# Reshaping a minibinder's interface with FeoA

The target is FeoA from Endozoicomonas, a small protein involved in bacterial ferrous iron uptake.

Target sequence: MTVTLGDLQTGEKAQVSAFKKAGSAYRRKLLAMGLTPGTCFTVCRVAPLGDPIQLQVRGFQLSLRRHEAAAVEVTRL

Starting binder, a helical design of 82 residues: PSREEVEEFIQLFRDFINYHRDNLRRKYRELRRRGLSEEEVVEELAYFVLDIFKNEFPDVIREEREELIEELKKMLRELFSQ

Predicted complex (target, then binder):
């Protein structure tokens, strides 16, 4: 079963495992944000409609749209 | 690694630094308040950025580490002078 970053709720911690093949168009942007395979993060906020999703990554906050988050496969920690 | 791979990785650094420029400026100010010199902060943040991408281009990092660090330092000095 594949869990994506888009499935996570506020307060959850997870690690990036891979990018979905269907979301390859976002791979370059996600890498440039610092969301690399193996990176651990915490979900800080999920807006009421599920978008945007705010993360804390290595001391930085970044914000993802729902379709970007759906492209990121994760392992819950 | 090819010159093209090295340049691609350098562009990834540039994109990361630009995306996080406000956060990096805040980190710079914080570290300077703690007493680190400008060059100490630049070096620390250069290694921090390199570490984020350590698994994406392992051959480039292994073989061109000094060039990559110097390019990161250049970008960070430019950012902090703005």

The site on FeoA spans a helix (Arg27, Arg28, Leu31, Ala32, Met33), the following loop (Gly34, Thr36, Pro37), and a second loop (Arg58, Gly59) leading into a strand (Phe60, Gln61, Leu62). The binder meets it with its first two helices. Every structure and effect on binding described here is computed rather than measured.

## 1. L12I+F16Y+L45F

With L12I+F16Y+L45F, predicted binding is roughly preserved. The binder's Ile12 keeps the target's Arg28 and Leu31 but gives up Ala32, while Tyr16 covers the target's Ala32 to Gly34 as phenylalanine did. Position 45 makes no steady contact either way. Elsewhere, the binder's Phe48 leaves the target's Phe60, and Asp51 loses its salt bridge to Arg58. The starting design remains the running best.

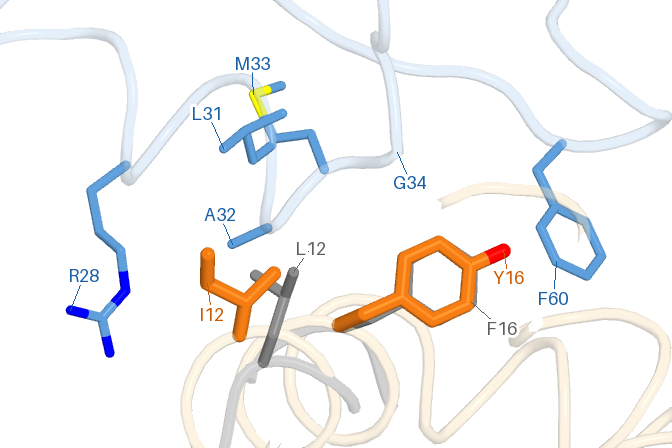
F16Y and L12I (old side chains gray, new ones orange) beside the target's Arg28, Leu31 to Gly34 and Phe60 (blue). In every panel, a dashed line is a polar contact in that particular model; only those that persist from model to model count as bonds in the text.

## 2. F16Y+N18E+H20M

Against the running best, F16Y+N18E+H20M wins on predicted affinity. The binder's His20 hydrogen-bonded to the target's Met33 backbone; Met20 gives that up but packs against Leu62 as well as Phe60. A flexible, nonpolar side chain plausibly suits this hydrophobic patch, though the swap is not tested alone. On the binder, Tyr16 keeps the old contacts, Glu18 makes no steady ones, and Asn23 gains a hydrogen bond to the target's Gln61 backbone. All three swaps carry forward.

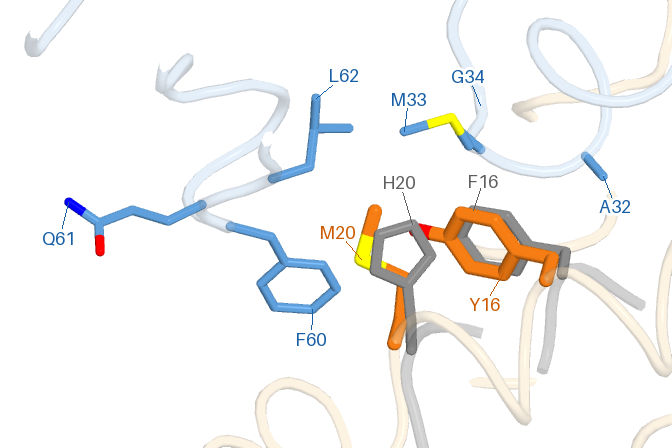
F16Y and H20M with the target's Ala32 to Gly34 and Phe60 to Leu62.

## 3. N23Q+F53Y

Following N23Q+F53Y, modelled affinity increases over the running best. The binder's Gln23 keeps asparagine's contacts with the target's Phe60 and Gln61. Phe53 lay against the target's Gly34 and Thr36; Tyr53 lies against Leu31 and Thr36 and hydrogen-bonds to the backbone of Leu31 and Gly34. Helix ends often expose unpaired carbonyls, so the new hydroxyl is a likely contributor. Both swaps are kept.

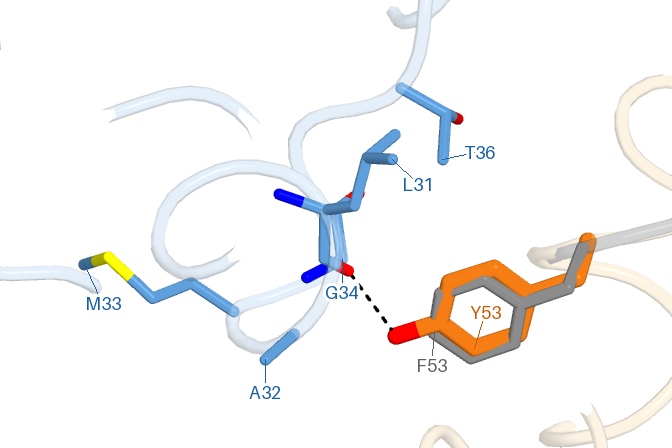
F53Y beside the target's Leu31 to Gly34 and Thr36.

## 4. L12P+I52L

With L12P+I52L, predicted binding is greatly diminished. The binder's Leu12 rested on the target's Leu31 and Ala32, whereas Pro12 only grazes Ala32 and may distort its own helix. Leu52 keeps the backbone hydrogen bond to the target's Thr36 but loses isoleucine's packing against Gly34 and Arg58. Either swap could be costly, and neither is kept.

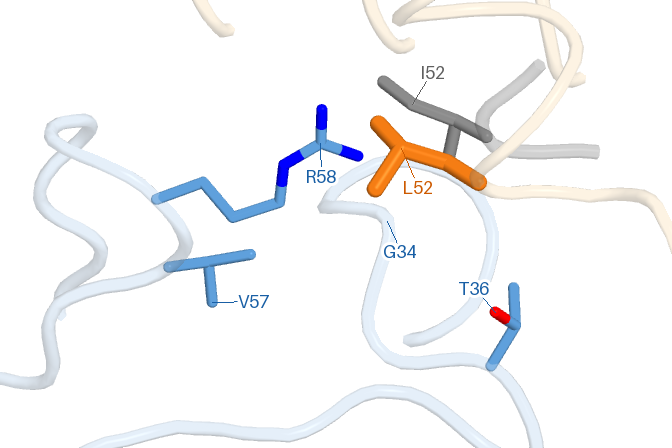
I52L with the target's Gly34, Thr36, Val57 and Arg58.

## 5. Y16F+Y53F

Against the running best, Y16F+Y53F loses heavily on computed affinity. The binder sheds just two hydroxyls. Its Phe16 has the same partners as tyrosine, but Phe53 loses both hydrogen bonds to the target's backbone and touches only Thr36. That points toward position 53 without clearing position 16. Design 3 stays the running best.

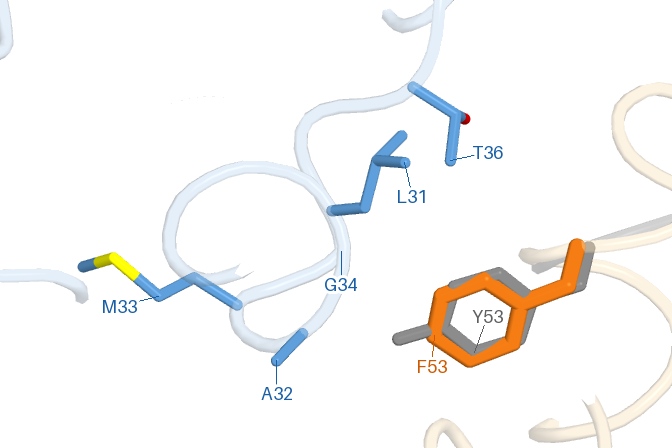
Y53F beside the target's Leu31 to Gly34 and Thr36.

## 6. Y16F+Y19L

After Y16F+Y19L, predicted affinity decreases. The binder's Phe16 slips off the target's Gly34. Tyr19 touched the target's Met33 and Leu62 and hydrogen-bonded to the Ser63 backbone, while Leu19 reaches only Ala32 and Met33. Both positions lose contacts, so the cost cannot be assigned to one, and both swaps are dropped.

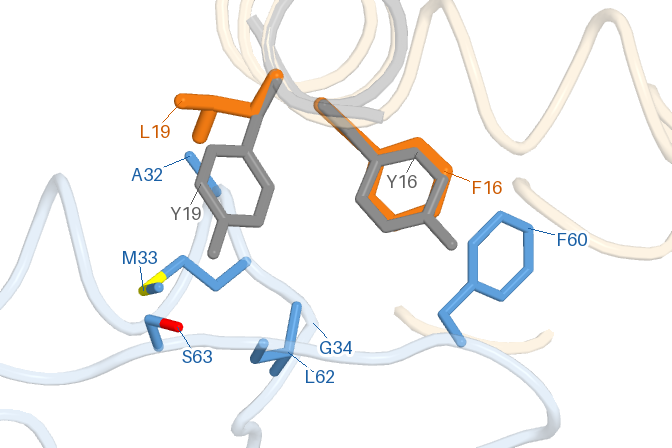
Y16F and Y19L with the target's Ala32 to Gly34, Phe60, Leu62 and Ser63.

## 7. Y19H+I52T

In the Y19H+I52T design, modelled binding is diminished. The binder's His19 retains only the target's Met33. Thr52 keeps the target's Gly34 and Thr36, and trades packing against Arg58 for a hydrogen bond. The binder's Phe48 and Asp51 also gain polar contacts with that arginine, but such bonds compete with water and may repay little. Neither swap is kept.

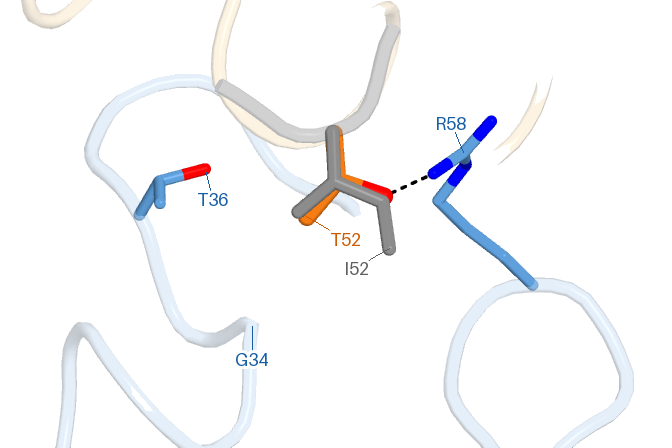
I52T with the target's Gly34, Thr36 and Arg58.

## 8. Y16F+Q23W

Against the running best, Y16F+Q23W loses by a wide margin on predicted affinity. The binder's Trp23 bonds to the target's backbone at Gly59 instead of Gln61, and Phe16 adds a contact with Phe60. Meanwhile, the binder's Met20 leaves the target's Leu62 and Leu24 leaves Phe60, suggesting that the bulky indole disturbs its neighbours' packing. The design is set aside.

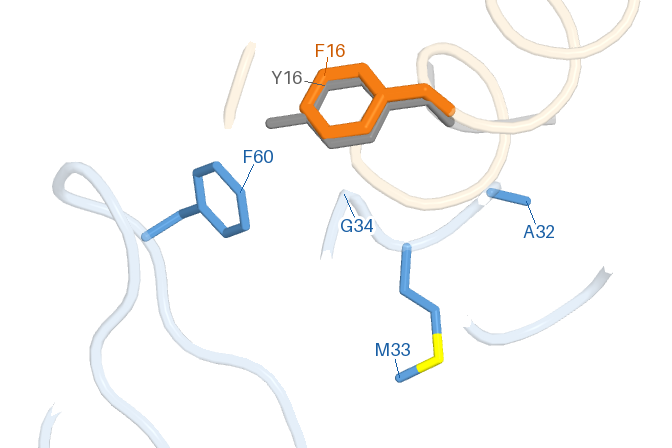
Y16F beside the target's Ala32 to Gly34 and Phe60.

## 9. Y53I+E56I

Following Y53I+E56I, computed affinity falls sharply, and the binder cannot be placed reliably on the target. Previously, its Tyr53 and Glu56 both touched the target's Thr36. Isoleucine cannot reproduce the tyrosine's hydrogen bonds, which is one possible cause, but there are no trustworthy new contacts to check. The running best stands.

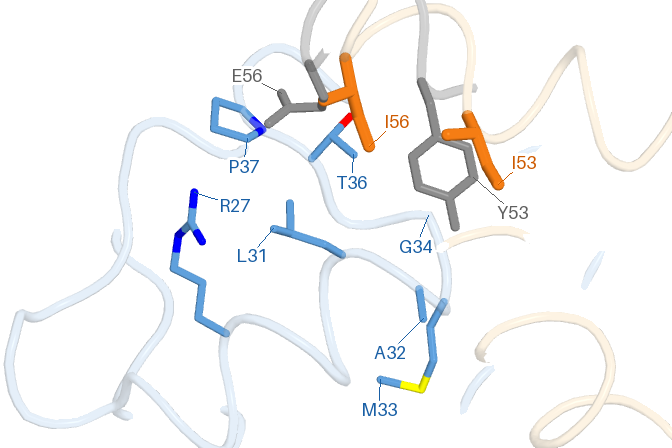
Y53I and E56I with the target's Arg27, Leu31 to Gly34, Thr36 and Pro37.

## 10. Q23W+I52M

With Q23W+I52M, predicted binding is much diminished, and no dependable binding mode emerges. The swaps remove the binder's glutamine that bonded to the target's Gln61 and the branched isoleucine that fitted against Gly34 and Arg58. Disturbing both helices at once may be too much, though that remains an inference. Neither swap carries forward.

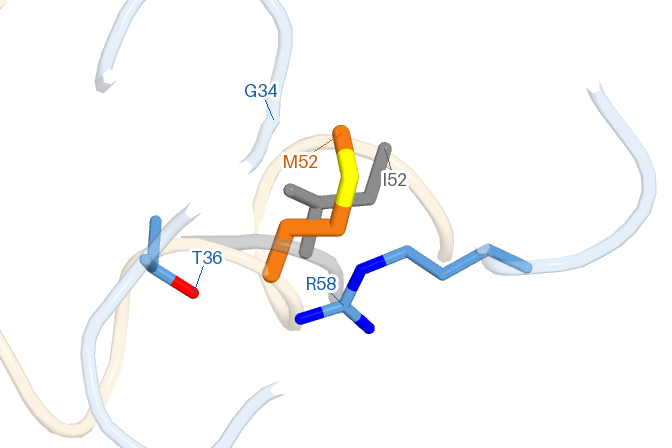
I52M with the target's Gly34, Thr36 and Arg58.

## 11. I52T+Y53V+E56L

Against the running best, I52T+Y53V+E56L loses heavily on modelled affinity. The binder's placement is again uncertain. All three original residues met the target's Thr36, and valine has neither tyrosine's reach nor its hydroxyl, so the second helix probably loses its hold on this loop. The swaps are discarded.

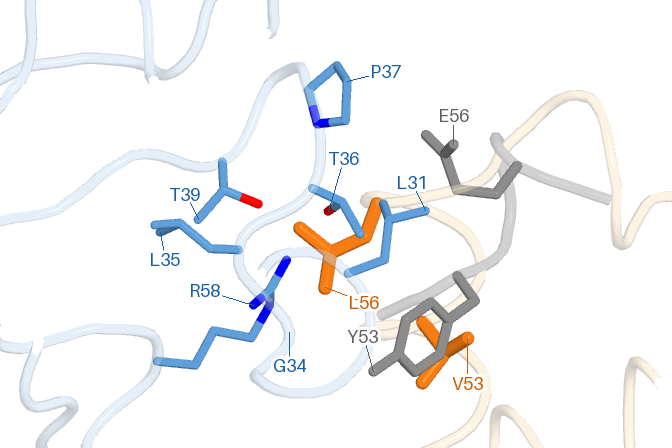
E56L and Y53V, laid onto the earlier design's pose, near the target's Leu31, Gly34 to Pro37, Thr39 and Arg58.

## 12. Q11V+D15G+F48S

After Q11V+D15G+F48S, predicted affinity drops steeply. The binder loses Gln11's glancing contact and Asp15's salt bridge with the target's Arg28, along with Phe48's packing against Arg58 and Phe60. Glycine may also loosen the first helix. New salt bridges from the binder's Glu8 and Glu56 to the target's Arg28 and Arg27 apparently fail to compensate. Design 3 remains the running best.

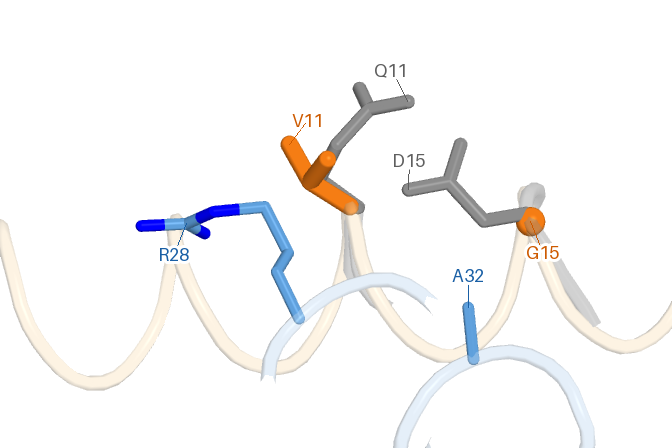
D15G and Q11V beside the target's Arg28 and Ala32.

## 13. Y19N+L45F

With Y19N+L45F, predicted binding is enhanced. The binder's Asn19 exchanges tyrosine's contacts with the target's Met33, Leu62 and Ser63 for a hydrogen bond to the Ala32 backbone. The binder's Met20 now reaches Met33, and its Lys27 bonds to the target's Gly59 backbone. A short polar side chain may let the helix seat better, although the binder's Phe45, still without steady target contact, could help indirectly. Both swaps join the running best.

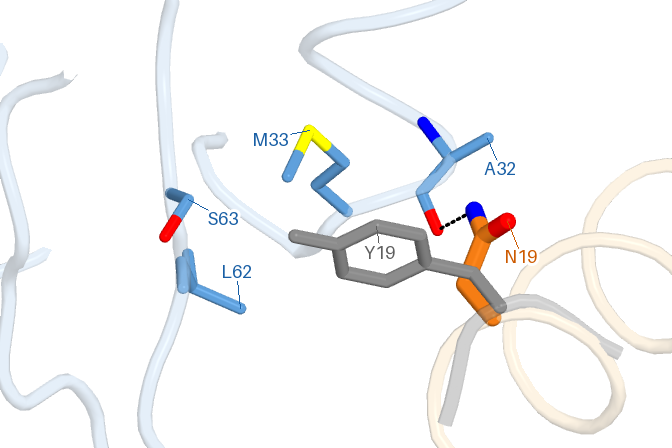
Y19N with the target's Ala32, Met33, Leu62 and Ser63.

## 14. F9L+L12I+I61V

Against the running best, F9L+L12I+I61V roughly ties on computed affinity. Binder positions 9 and 61 have no steady target contact before or after. Ile12 keeps the target's Leu31 and exchanges Ala32 for Arg28. The binder's Asn19 gains the target's Met33 while Glu56 leaves Thr36, so these small shifts may balance out. Design 13 stays in place.

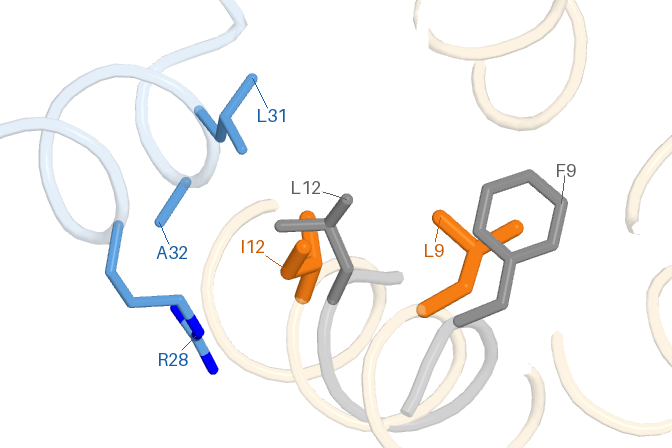
L12I and F9L with the target's Arg28, Leu31 and Ala32.

## 15. Q11G+Y16M

Following Q11G+Y16M, modelled affinity decreases greatly. The binder's Tyr16 covered the target's Ala32 to Gly34, but Met16 only brushes Ala32. The hydrogen bonds from the binder's Asn19 and Lys27 also vanish, as does Ile52's contact with Gly34, suggesting that the ring helps seat the whole interface. Binder position 11 skims the target's Arg28 either way, though glycine could weaken the helix. Neither swap is kept.

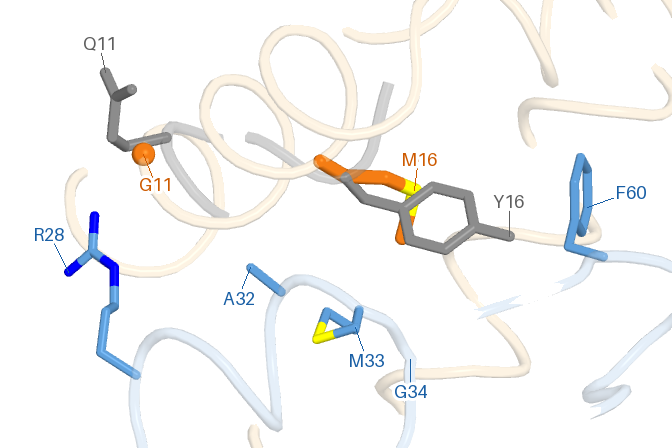
Y16M and Q11G with the target's Arg28, Ala32 to Gly34 and Phe60.

## 16. F9L+L12I

With F9L+L12I, predicted binding is about preserved. The binder's Ile12 again trades the target's Ala32 for Arg28, Leu9 makes no steady contact, and Glu56 leaves the target's Thr36. The resemblance to design 14 suggests that I61V mattered little there. The running best is unchanged.

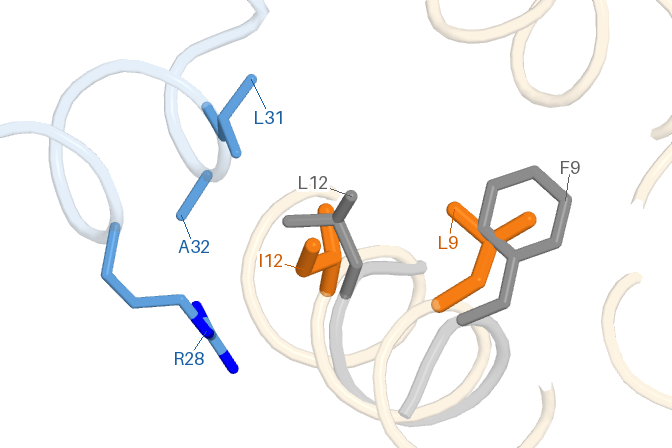
L12I and F9L beside the target's Arg28, Leu31 and Ala32.

## What FeoA wants from a binder

The best overall is design 13, which carries F16Y+N18E+Y19N+H20M+N23Q+L45F+F53Y. Its interface is confidently modelled, and it is predicted to bind far better than the start.

Final sequence: PSREEVEEFIQLFRDYIENMRDQLRRKYRELRRRGLSEEEVVEEFAYFVLDIYKNEFPDVIREEREELIEELKKMLRELFSQ

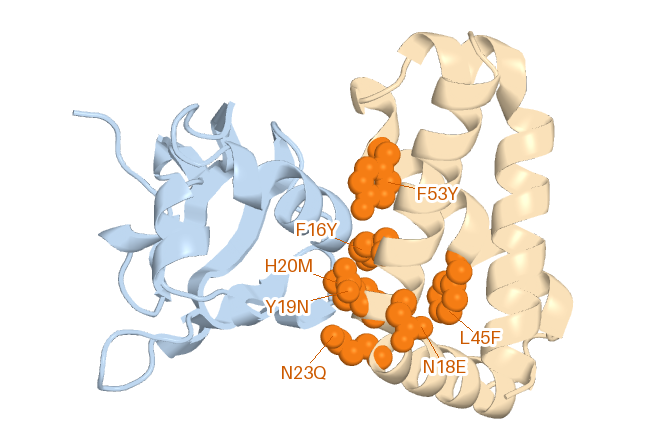
The final complex, with the target pale blue, the binder pale orange and side chains that differ from the start as orange spheres.

The predictions favor nonpolar packing combined with hydrogen bonds to FeoA's exposed backbone, though the swaps came in groups and each preference is an inference. On the binder's first helix, they favor an aromatic ring at 16, here tyrosine, over the target's Ala32 to Gly34, and a short amide at 19 bonding to Ala32. Methionine at 20 suits the target's Met33, Phe60 and Leu62, while an amide at 23 reaches the Gln61 backbone. Binder position 12 accepts leucine or isoleucine, and Asp15 pairs with the target's Arg28.

On the second helix, they favor isoleucine at 52 against the target's Gly34 and Arg58, and tyrosine at 53 bonding to the Leu31 backbone. The binder's Phe48 joins Leu24 and Lys27 around the target's Phe60.

The predictions disfavor designs that put proline or glycine in the first helix, place tryptophan at 23, replace Ile52 or Tyr53, or remove the ring at 16. Extra salt bridges to the target's arginines do not rescue predicted binding when the central contacts are lost.